Nanobody substitutions against lumazine synthase

The site on 6,7-dimethyl-8-ribityllumazine synthase poses a mixed chemical problem. Its helices carry acids, bases and small polar groups close together, while a neighbouring strand and loops offer hydrophobic side chains and exposed backbone. A binder has to cover the hydrophobic parts and find partners for the polar groups it takes out of water. All structures and binding outcomes here are computed, not measured.

Target sequence: MVALGLVVAQFNKERPVTHEMESRARDAADEAGAEILETIEVPGSYDTPLAADRLARRPEIDAVAVLGAIVTGDTDHDRVIADSAAGRLTDVSLDRDTPVTLGITGPGMSQAEAEERTHHGASAVRSAISLAEELDTL

Starting nanobody sequence: QVKLEESGGGLVQAGGSLRLSCAASGSTFSLKMMGWFRQAPGKEREFVADIELFNDYAYYADSVKGRFTIYRDNYKNTVYLQMNSLKPEDTAVYYCNALDSTNIYEYWGQGTQVTVSS

Computed backbone of the complex, before any changes:
């Protein structure tokens, strides 16, 4: 049974897309027979590498899924932040020898568009489970 | 760079069927998801379906579930949308979409018109 850590980035606290993504992620874990051992909520995507590192250091966690939504319009600033975070999450994965998958939506989409992609939370969890299982057989 | 090329749109009567195709070319090895969105005149673009390229898991909007099927060709970077039991409200421009493994780089096709007459 795969044991997961979950990182949830909360950008819009009044109508947070990531809460629905989290719900979809938890449903996917249940369907796959995986357990989410720990969840860390962070204020934004830039904060996700530290949270993921904290979870990935724990020997009982087989993989980490990172959920978030960047609903801030078309600014180049948001793209730079997202790209930096993705790169740092890859570093965490390599440094901890632990799968870290991304279910981040955006940047560059409307609130309505992000709300239609909450299933990306489920996708991140399924990918994390699959990779953990594949690597365990090696 | 990824290029997406749609085909298969057209005019069909209500209750009929169409199959859309989207061929991806270029640096396609980094793609994790491909799918379809649609946009009717004066409306925002809405999600229709997408498929995970790693494990072929498919997701559907509620409005098309049971009528539309997304799948891909094992030999090509081509994704299909089989649209059955078409309704006039399915009339829209259908856009192929692809998302890379970081979720940052998103690619769009030019769109193909689907018109369902009653």
């Amino acid at each position: 049974m795969v044991a997961l850590g979950l990182v949830v980035a909360q950008f819009n606290k009044e109508r947070p897309v990531t809460h629905e993504m989290e719900s979809r992620a938890r449903d996917a874990a249940d369907e796959a027979g995986a357990e989410i051992l720990e969840t860390i909520e962070v204020p934004g995507s830039y904060d996700t590498p530290l949270a993921a590192d904290r979870l990935a250091r724990r020997p009982e966690i087989d993989a980490v899924a990172v959920l978030g939504a960047i609903v801030t319009g078309d600014t180049d600033h948001d793209r730079v932040i997202a790209d930096s975070a993705a790169g740092r999450l890859t570093d965490v994965s390599l440094d901890r020898d632990t799968p870290v998958t991304l279910g981040i939506t955006g940047p560059g989409m409307s609130q309505a568009e992000a709300e239609e992609r909450t299933h990306h939370g489920a996708s991140a969890v399924r990918s994390a489970i699959s990779l953990a299982e594949e690597l365990d057989t090696l | 760079q990824v290029k997406l090329e749609e085909s298969g749109g057209g005019l069909v009567q209500a209750g009929g069927s169409l199959r859309l195709s989207c061929a991806a070319s270029g640096s396609t090895f980094s793609l994790k998801m491909m799918g379809w969105f649609r946009q009717a005149p004066g409306k925002e673009r809405e999600f229709v379906a997408d498929i995970e390229l790693f494990n072929d898991y498919a997701y559907y909007a509620d409005s098309v579930k049971g009528r539309f099927t997304i799948y891909r060709d094992n030999y090509k970077n081509t994704v299909y949308l089989q649209m059955n039991s078409l309704k006039p409200e399915d009339t829209a421009v259908y856009y192929c979409n692809a998302l890379d493994s970081t979720n940052i780089y998103e690619y769009w096709g030019q769109g193909t018109q689907v018109t369902v007459s009653s």

Numbering is sequential along each chain and follows no antibody scheme. Residues belong to the binder unless marked as the target's. Each design is made from the parent sequence, meaning the best one so far, and compared with it.

1. Y59R and I104R replace a CDR2 tyrosine lying against target H119 and S123 and a CDR3 isoleucine resting on target A82 and D83. This form of the binder is predicted to grip the target less tightly, and is dropped. No reliable pose emerges, so it is only an inference that flexible, charged arginines pack poorly here.

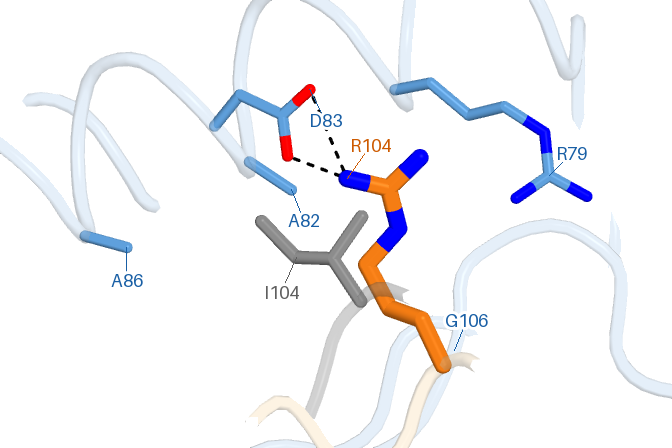
I104R near target A82, D83 and A86, with the old side chain in gray, the new one in orange and target residues in blue. Throughout, dashed lines are the polar contacts of just the one model drawn; the text counts only contacts that most of the models share.

2. Y57E, Y59P, N103L and Y105N alter both CDR2 and CDR3. Y57 lies along target R126 and hydrogen-bonds to it, Y59 covers target H119 and S123, N103 bonds to the backbone of target I104, and Y105 grazes target D83. We'd expect binding far weaker than that of the parent sequence, which stays. The pose is uncertain, but leucine cannot make a side-chain hydrogen bond, and proline may distort CDR2.

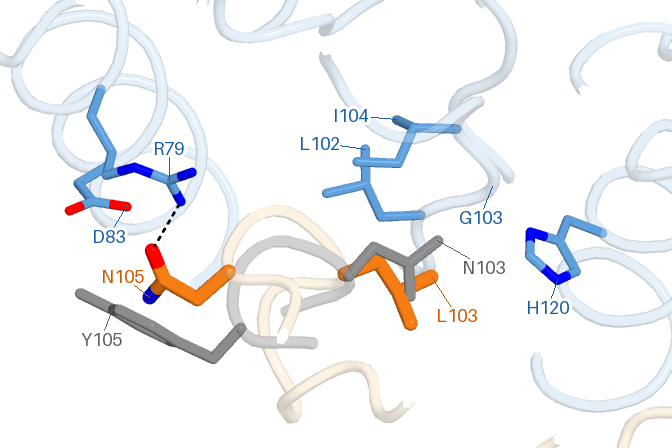
N103L and Y105N beside target D83, L102 and I104.

3. F54W, Y57N and Y105D change the ring on target R126 (Y57) and two that brush target S130 (F54) and D83 (Y105). The modelled interaction loses a great deal of strength, and the parent sequence stands. There are no dependable contacts to inspect, though Y57 has the most to lose.

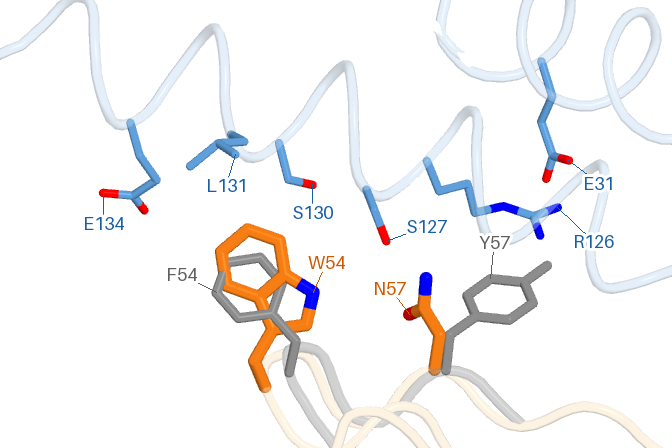
F54W and Y57N near target E31, R126 and S130.

4. F54Y, Y59L and N103S affect a light touch on target S130, packing against target H119 and S123, and the bond to the backbone of target I104, respectively. In silico, affinity declines sharply, so none is kept. With the binder's placement unresolved, contacts cannot explain the loss.

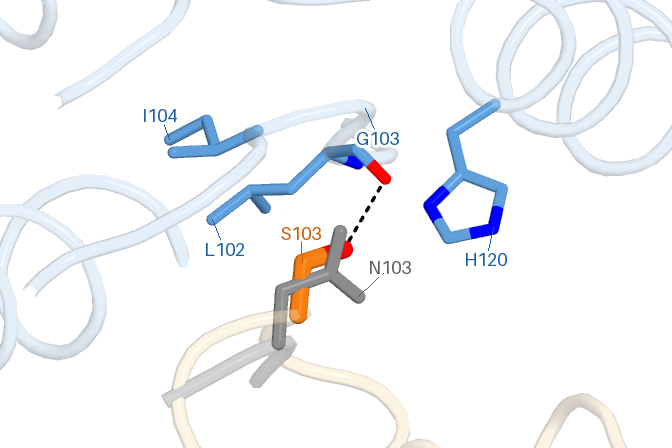
N103S next to target L102, G103 and I104.

5. E52T, Y57H, I104L and E106K come together. E52 and Y57 hydrogen-bond to target S123 and R126, I104 sits on target A82 and D83, and E106 forms a salt bridge with target R117. The predicted hold is much looser, and the design is discarded. No pose is trustworthy, but K106 could plausibly repel target R117.

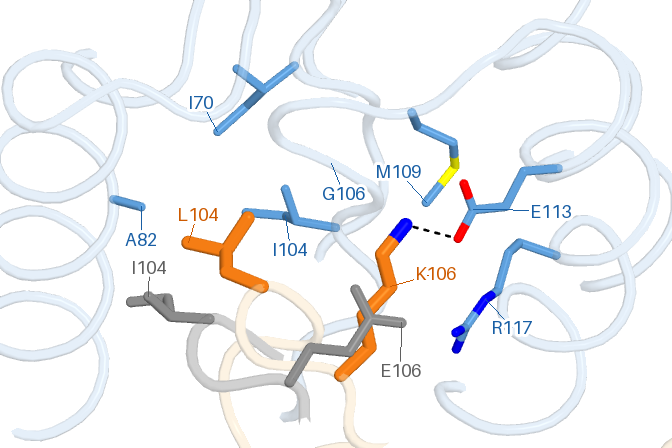
I104L and E106K among target I70, A82, M109 and R117.

6. K32F, Y57S, Y59G and Y105R replace a CDR1 lysine bonded to the backbone of target L102, the tyrosines on target R126 and H119, and the one skimming target D83. The model suggests far lower affinity, leaving the parent sequence in place. No clear pose results, though removing both CDR2 tyrosines probably costs packing.

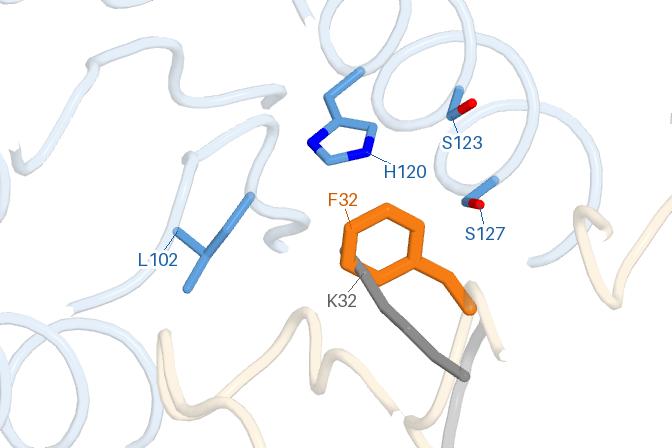
K32F near target L102, H120 and S123.

7. K32R, Y57S and I104L change residues that meet target L102, R126 and the A82/D83 pair, respectively. This form is predicted to grip much less tightly and is set aside. Its pose is undetermined. Y57S, the least conservative substitution, is a reasonable suspect but is not isolated.

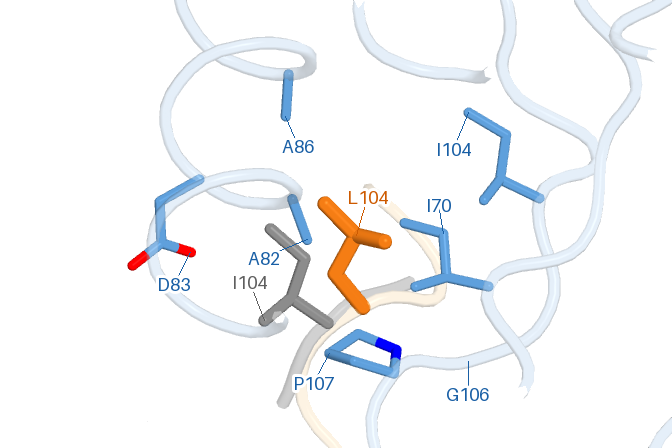
I104L beside target I70, A82, D83 and A86.

8. K32S, E52D, Y57F and N103G each replace a hydrogen-bonding residue, whose target partners are L102, S123, R126 and I104 in that order. We'd expect binding on par with the parent sequence, which is retained. D52 bonds to target S123 and S127, F57 still lies against target R126, and N97 gains a bond to target R117. S32 and G103 contribute little contact, and M33 leaves target H120. Gains may offset losses, and the six-membered ring at position 57 seems to matter more than its hydroxyl.

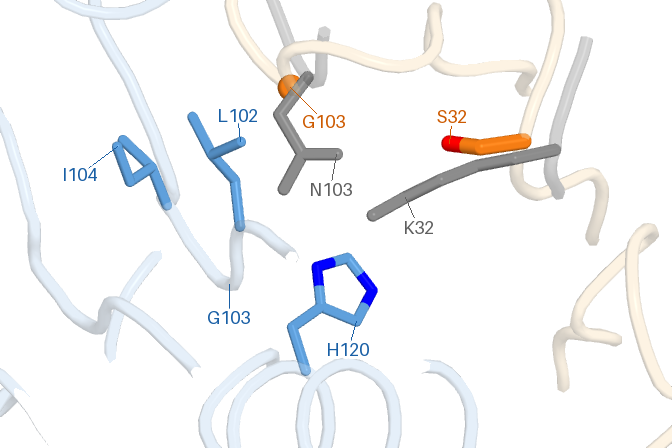
N103G and K32S near target L102, I104 and H120.

9. K32N, F54R, Y59N and S101P span all three CDRs. K32 bonds to the backbone of target L102, F54 brushes target S130, Y59 covers target H119 and S123, and S101 has no lasting contact. The modelled interaction gains strength, and this becomes the parent sequence. R54 bonds to target S127 and forms a salt bridge with target E134, N59 stays against target H119, and N32 and P101 lack steady partners. E52 trades target S123 for a salt bridge with target R126, N97 bonds to target R117, and N103 shifts to the backbone of target L102. Better charge pairing may explain the gain, though no single substitution can be credited.

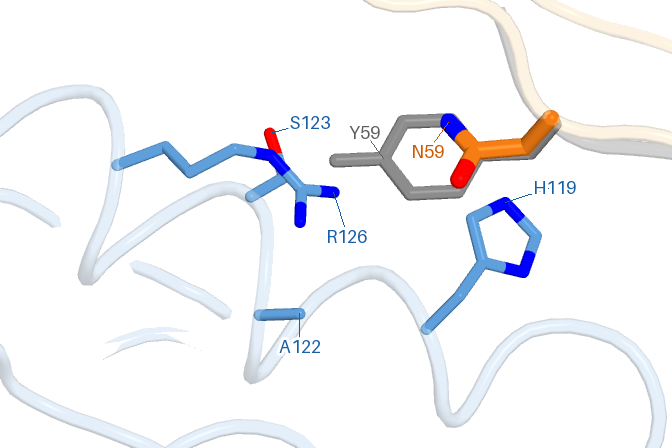
Y59N beside target H119, S123 and R126.

10. D50Y, Y57V and N59K replace an aspartate bonded to target H119 and H120, the ring on target R126 and the asparagine against target H119. Computed affinity falls steeply, and the parent sequence stays. No credible pose is found. Tyrosine may be too bulky beside the histidines, and valine too short to cover the arginine.

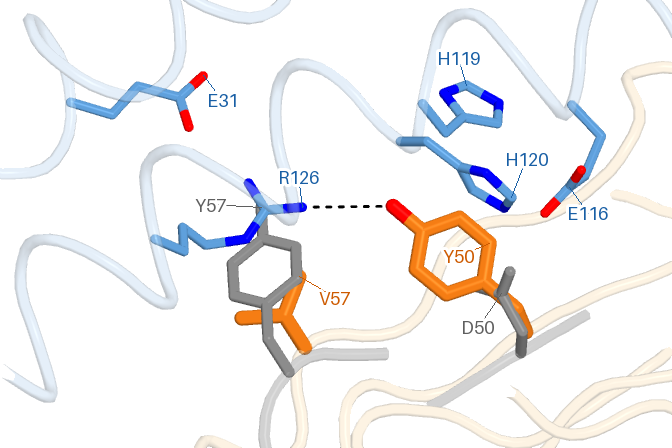
D50Y and Y57V near target H119, H120 and R126.

11. Y105R and E106N replace a tyrosine that now packs against and bonds to target D83, and the glutamate paired with target R117. The predicted hold is tighter, and both are carried forward. N106 bonds to the backbone of target G106 and P107, while framework residues F37 and R45 gain contacts with target M109 and G108. Engaging this loop probably outweighs the loss of the N103 backbone bond and the closeness of R105 to the like-charged target R79.

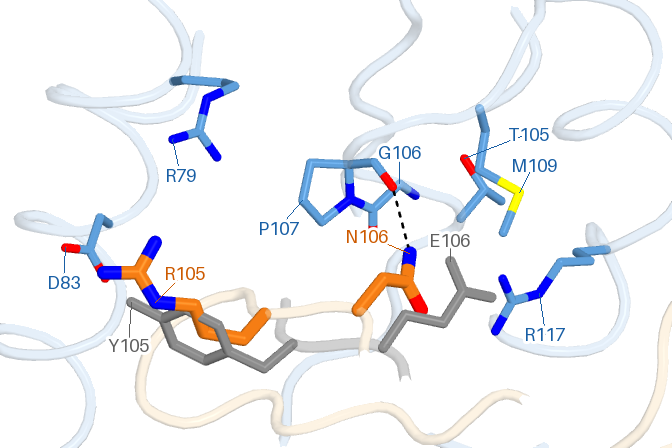
E106N and Y105R among target R79, D83, G106, P107 and R117.

12. N55H, N59Y and L99T change residues that bond to target S130, rest on target H119 and lean on target I104, respectively. The model suggests higher affinity, making this the parent sequence. H55 keeps the bond to target S130 and lies against target R126, to which the restored Y59 hydrogen-bonds. T99 retains its packing and bonds to target R117, which also gains a salt bridge from D50. At target E116, a repulsion from E46 and a bond from the F47 backbone both disappear. Fuller engagement of the two arginines is a likely reason for the gain.

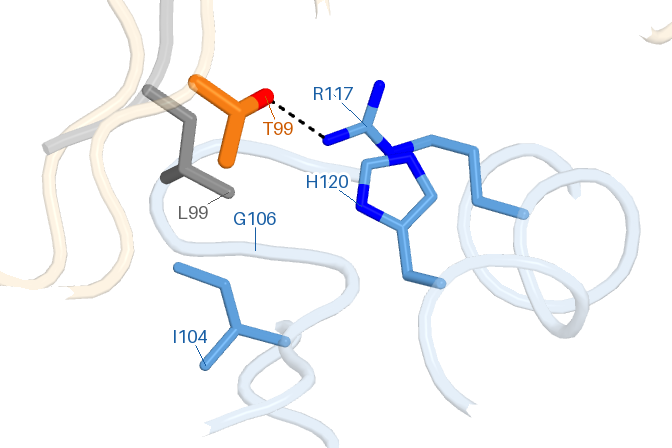
L99T beside target I104, R117 and H120.

13. M33L and T102Y replace a CDR1 methionine against target H120 and a CDR3 threonine that just reaches target A86. This form is predicted to grip far less tightly and is dropped. L33 keeps the histidine contact, and Y102 bonds to target T90 and rests on target L102. However, F37, R45 and D50 lose their links to target M109, G108 and R117. The larger side chain at position 102 may gain its contacts by displacing the rest of the binder.

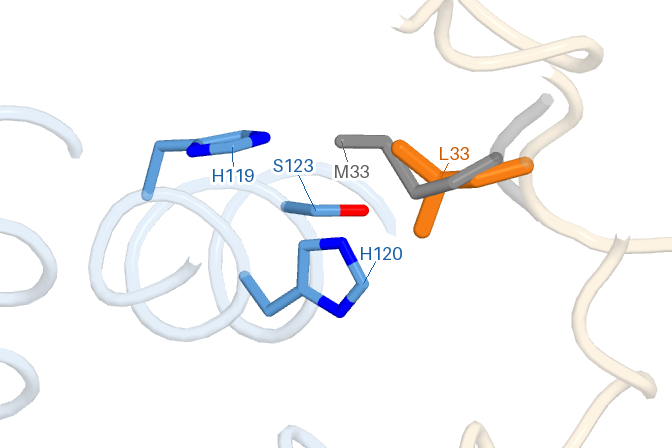
M33L near target H119, H120 and S123.

14. F29Q and M33L change two CDR1 residues, the first without a steady partner and the second against target H120. We'd expect binding about equal to that of the parent sequence, which stays. Q29 remains uninvolved, L33 packs where methionine does, and R105 slips off target R79. M33L thus appears tolerated, which points to T102Y in the previous design.

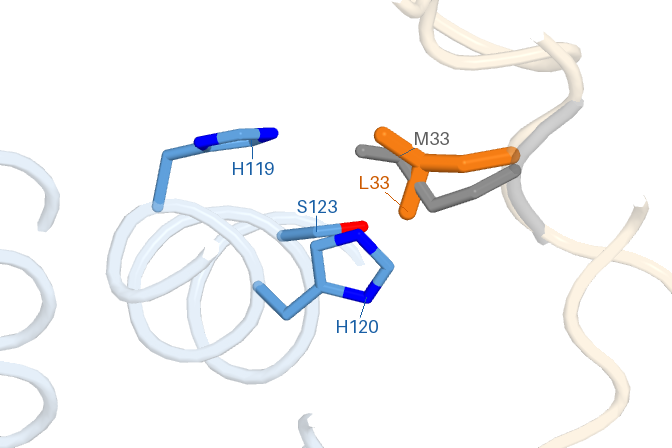
M33L in this design, with target H119, H120 and S123.

15. M33L and D100N alter the contact with target H120 and a CDR3 aspartate that grazes target I104. The modelled interaction loses strength, and neither is kept. L33 still meets target H120, but N100 has no stable contact, and the bonds from D50 to target H120 and from T99 to target R117 disappear. D100 may help indirectly by shaping CDR3.

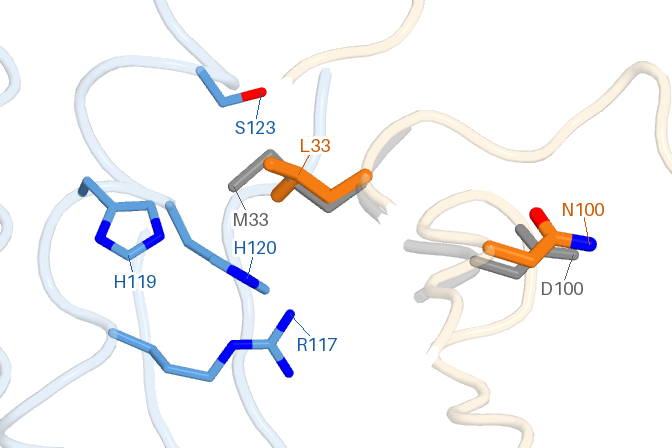
M33L and D100N with target R117, H119 and H120.

16. M33L and N103R change the methionine on target H120 and an asparagine now at the edge of target D83 and A86. In silico, affinity declines, and the parent sequence stands. L33 keeps its packing, while R103 only skims target A82, D83 and A86 without forming a salt bridge. These contacts do not explain the loss.

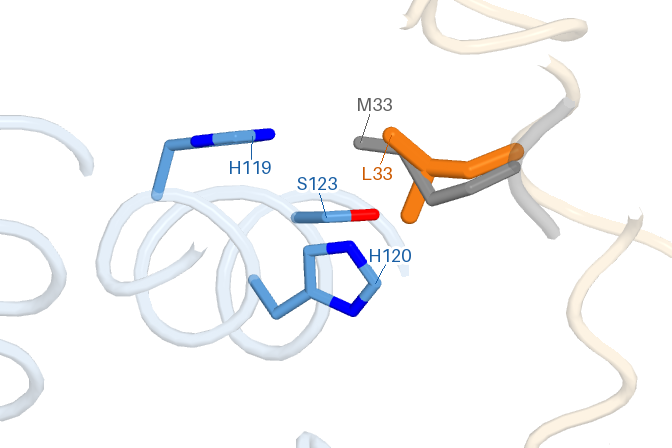
M33L alongside target H119, H120 and S123.

17. N97E replaces a CDR3 asparagine that hydrogen-bonds to target R117. The predicted hold is tighter, and the substitution is kept. E97 forms a salt bridge with target R117 and lies against target M109. Binder I104 gains contact with target I70, while N106 loses its bond to target G106. This substitution is isolated, so the gain is its own, probably because glutamate supplies both a complementary charge and extra reach.

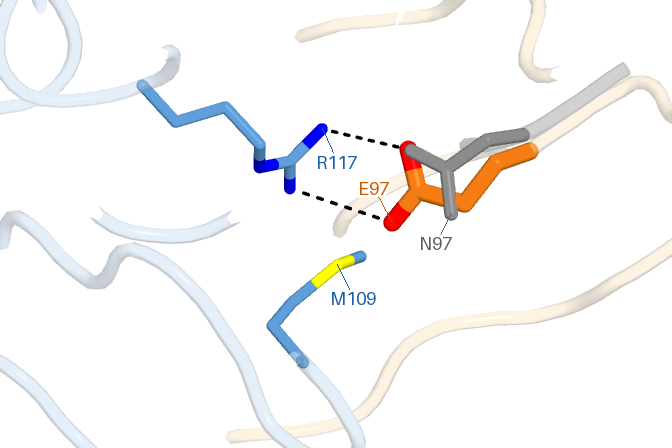
N97E beside target M109 and R117.

Design 17 is the best overall, with a confidently modelled interface and predicted binding far stronger than at the start. It carries K32N, F54R, N55H, N97E, L99T, S101P, Y105R and E106N.

Final sequence: QVKLEESGGGLVQAGGSLRLSCAASGSTFSLNMMGWFRQAPGKEREFVADIELRHDYAYYADSVKGRFTIYRDNYKNTVYLQMNSLKPEDTAVYYCEATDPTNIRNYWGQGTQVTVSS

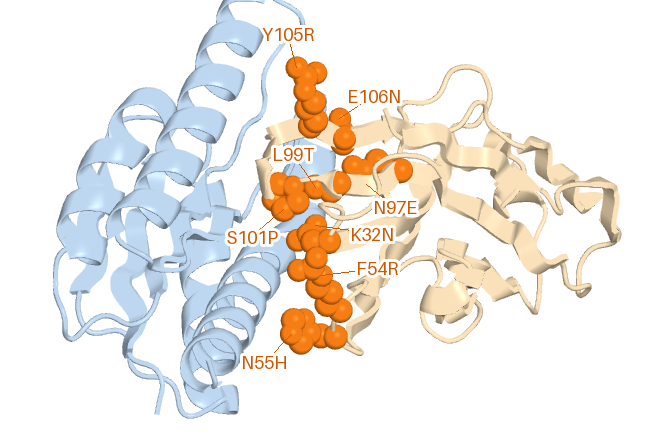
The whole final complex, with the target in pale blue, the binder in pale orange and side chains that differ from the start as orange spheres.

The predictions favor a binder that surrounds two target arginines. Target R117 takes acids at positions 50 and 97, a hydroxyl at 99 and the framework rings F37 and F47, with D50 also bonding to target H119 and H120. Target R126 takes an acid at 52, rings at 55 and 57, and a hydrogen bond from Y59, although asparagine is also workable at 59. CDR3 suits nonpolar P101 and I104 around target L102, arginine at 105 paired with target D83 in the final model, and a neutral amide at 106 for the backbone of target P107. Framework R45 pairs with target E113, and W108 covers target M109.

The predictions disfavor designs that put anything tried other than tyrosine or phenylalanine at 57, add bulk at 50 or 102, neutralize D100 or place arginine at 103. These warnings are inferred from combined substitutions. A new contact appears worthwhile mainly when the network around target R117 and R126 stays largely intact.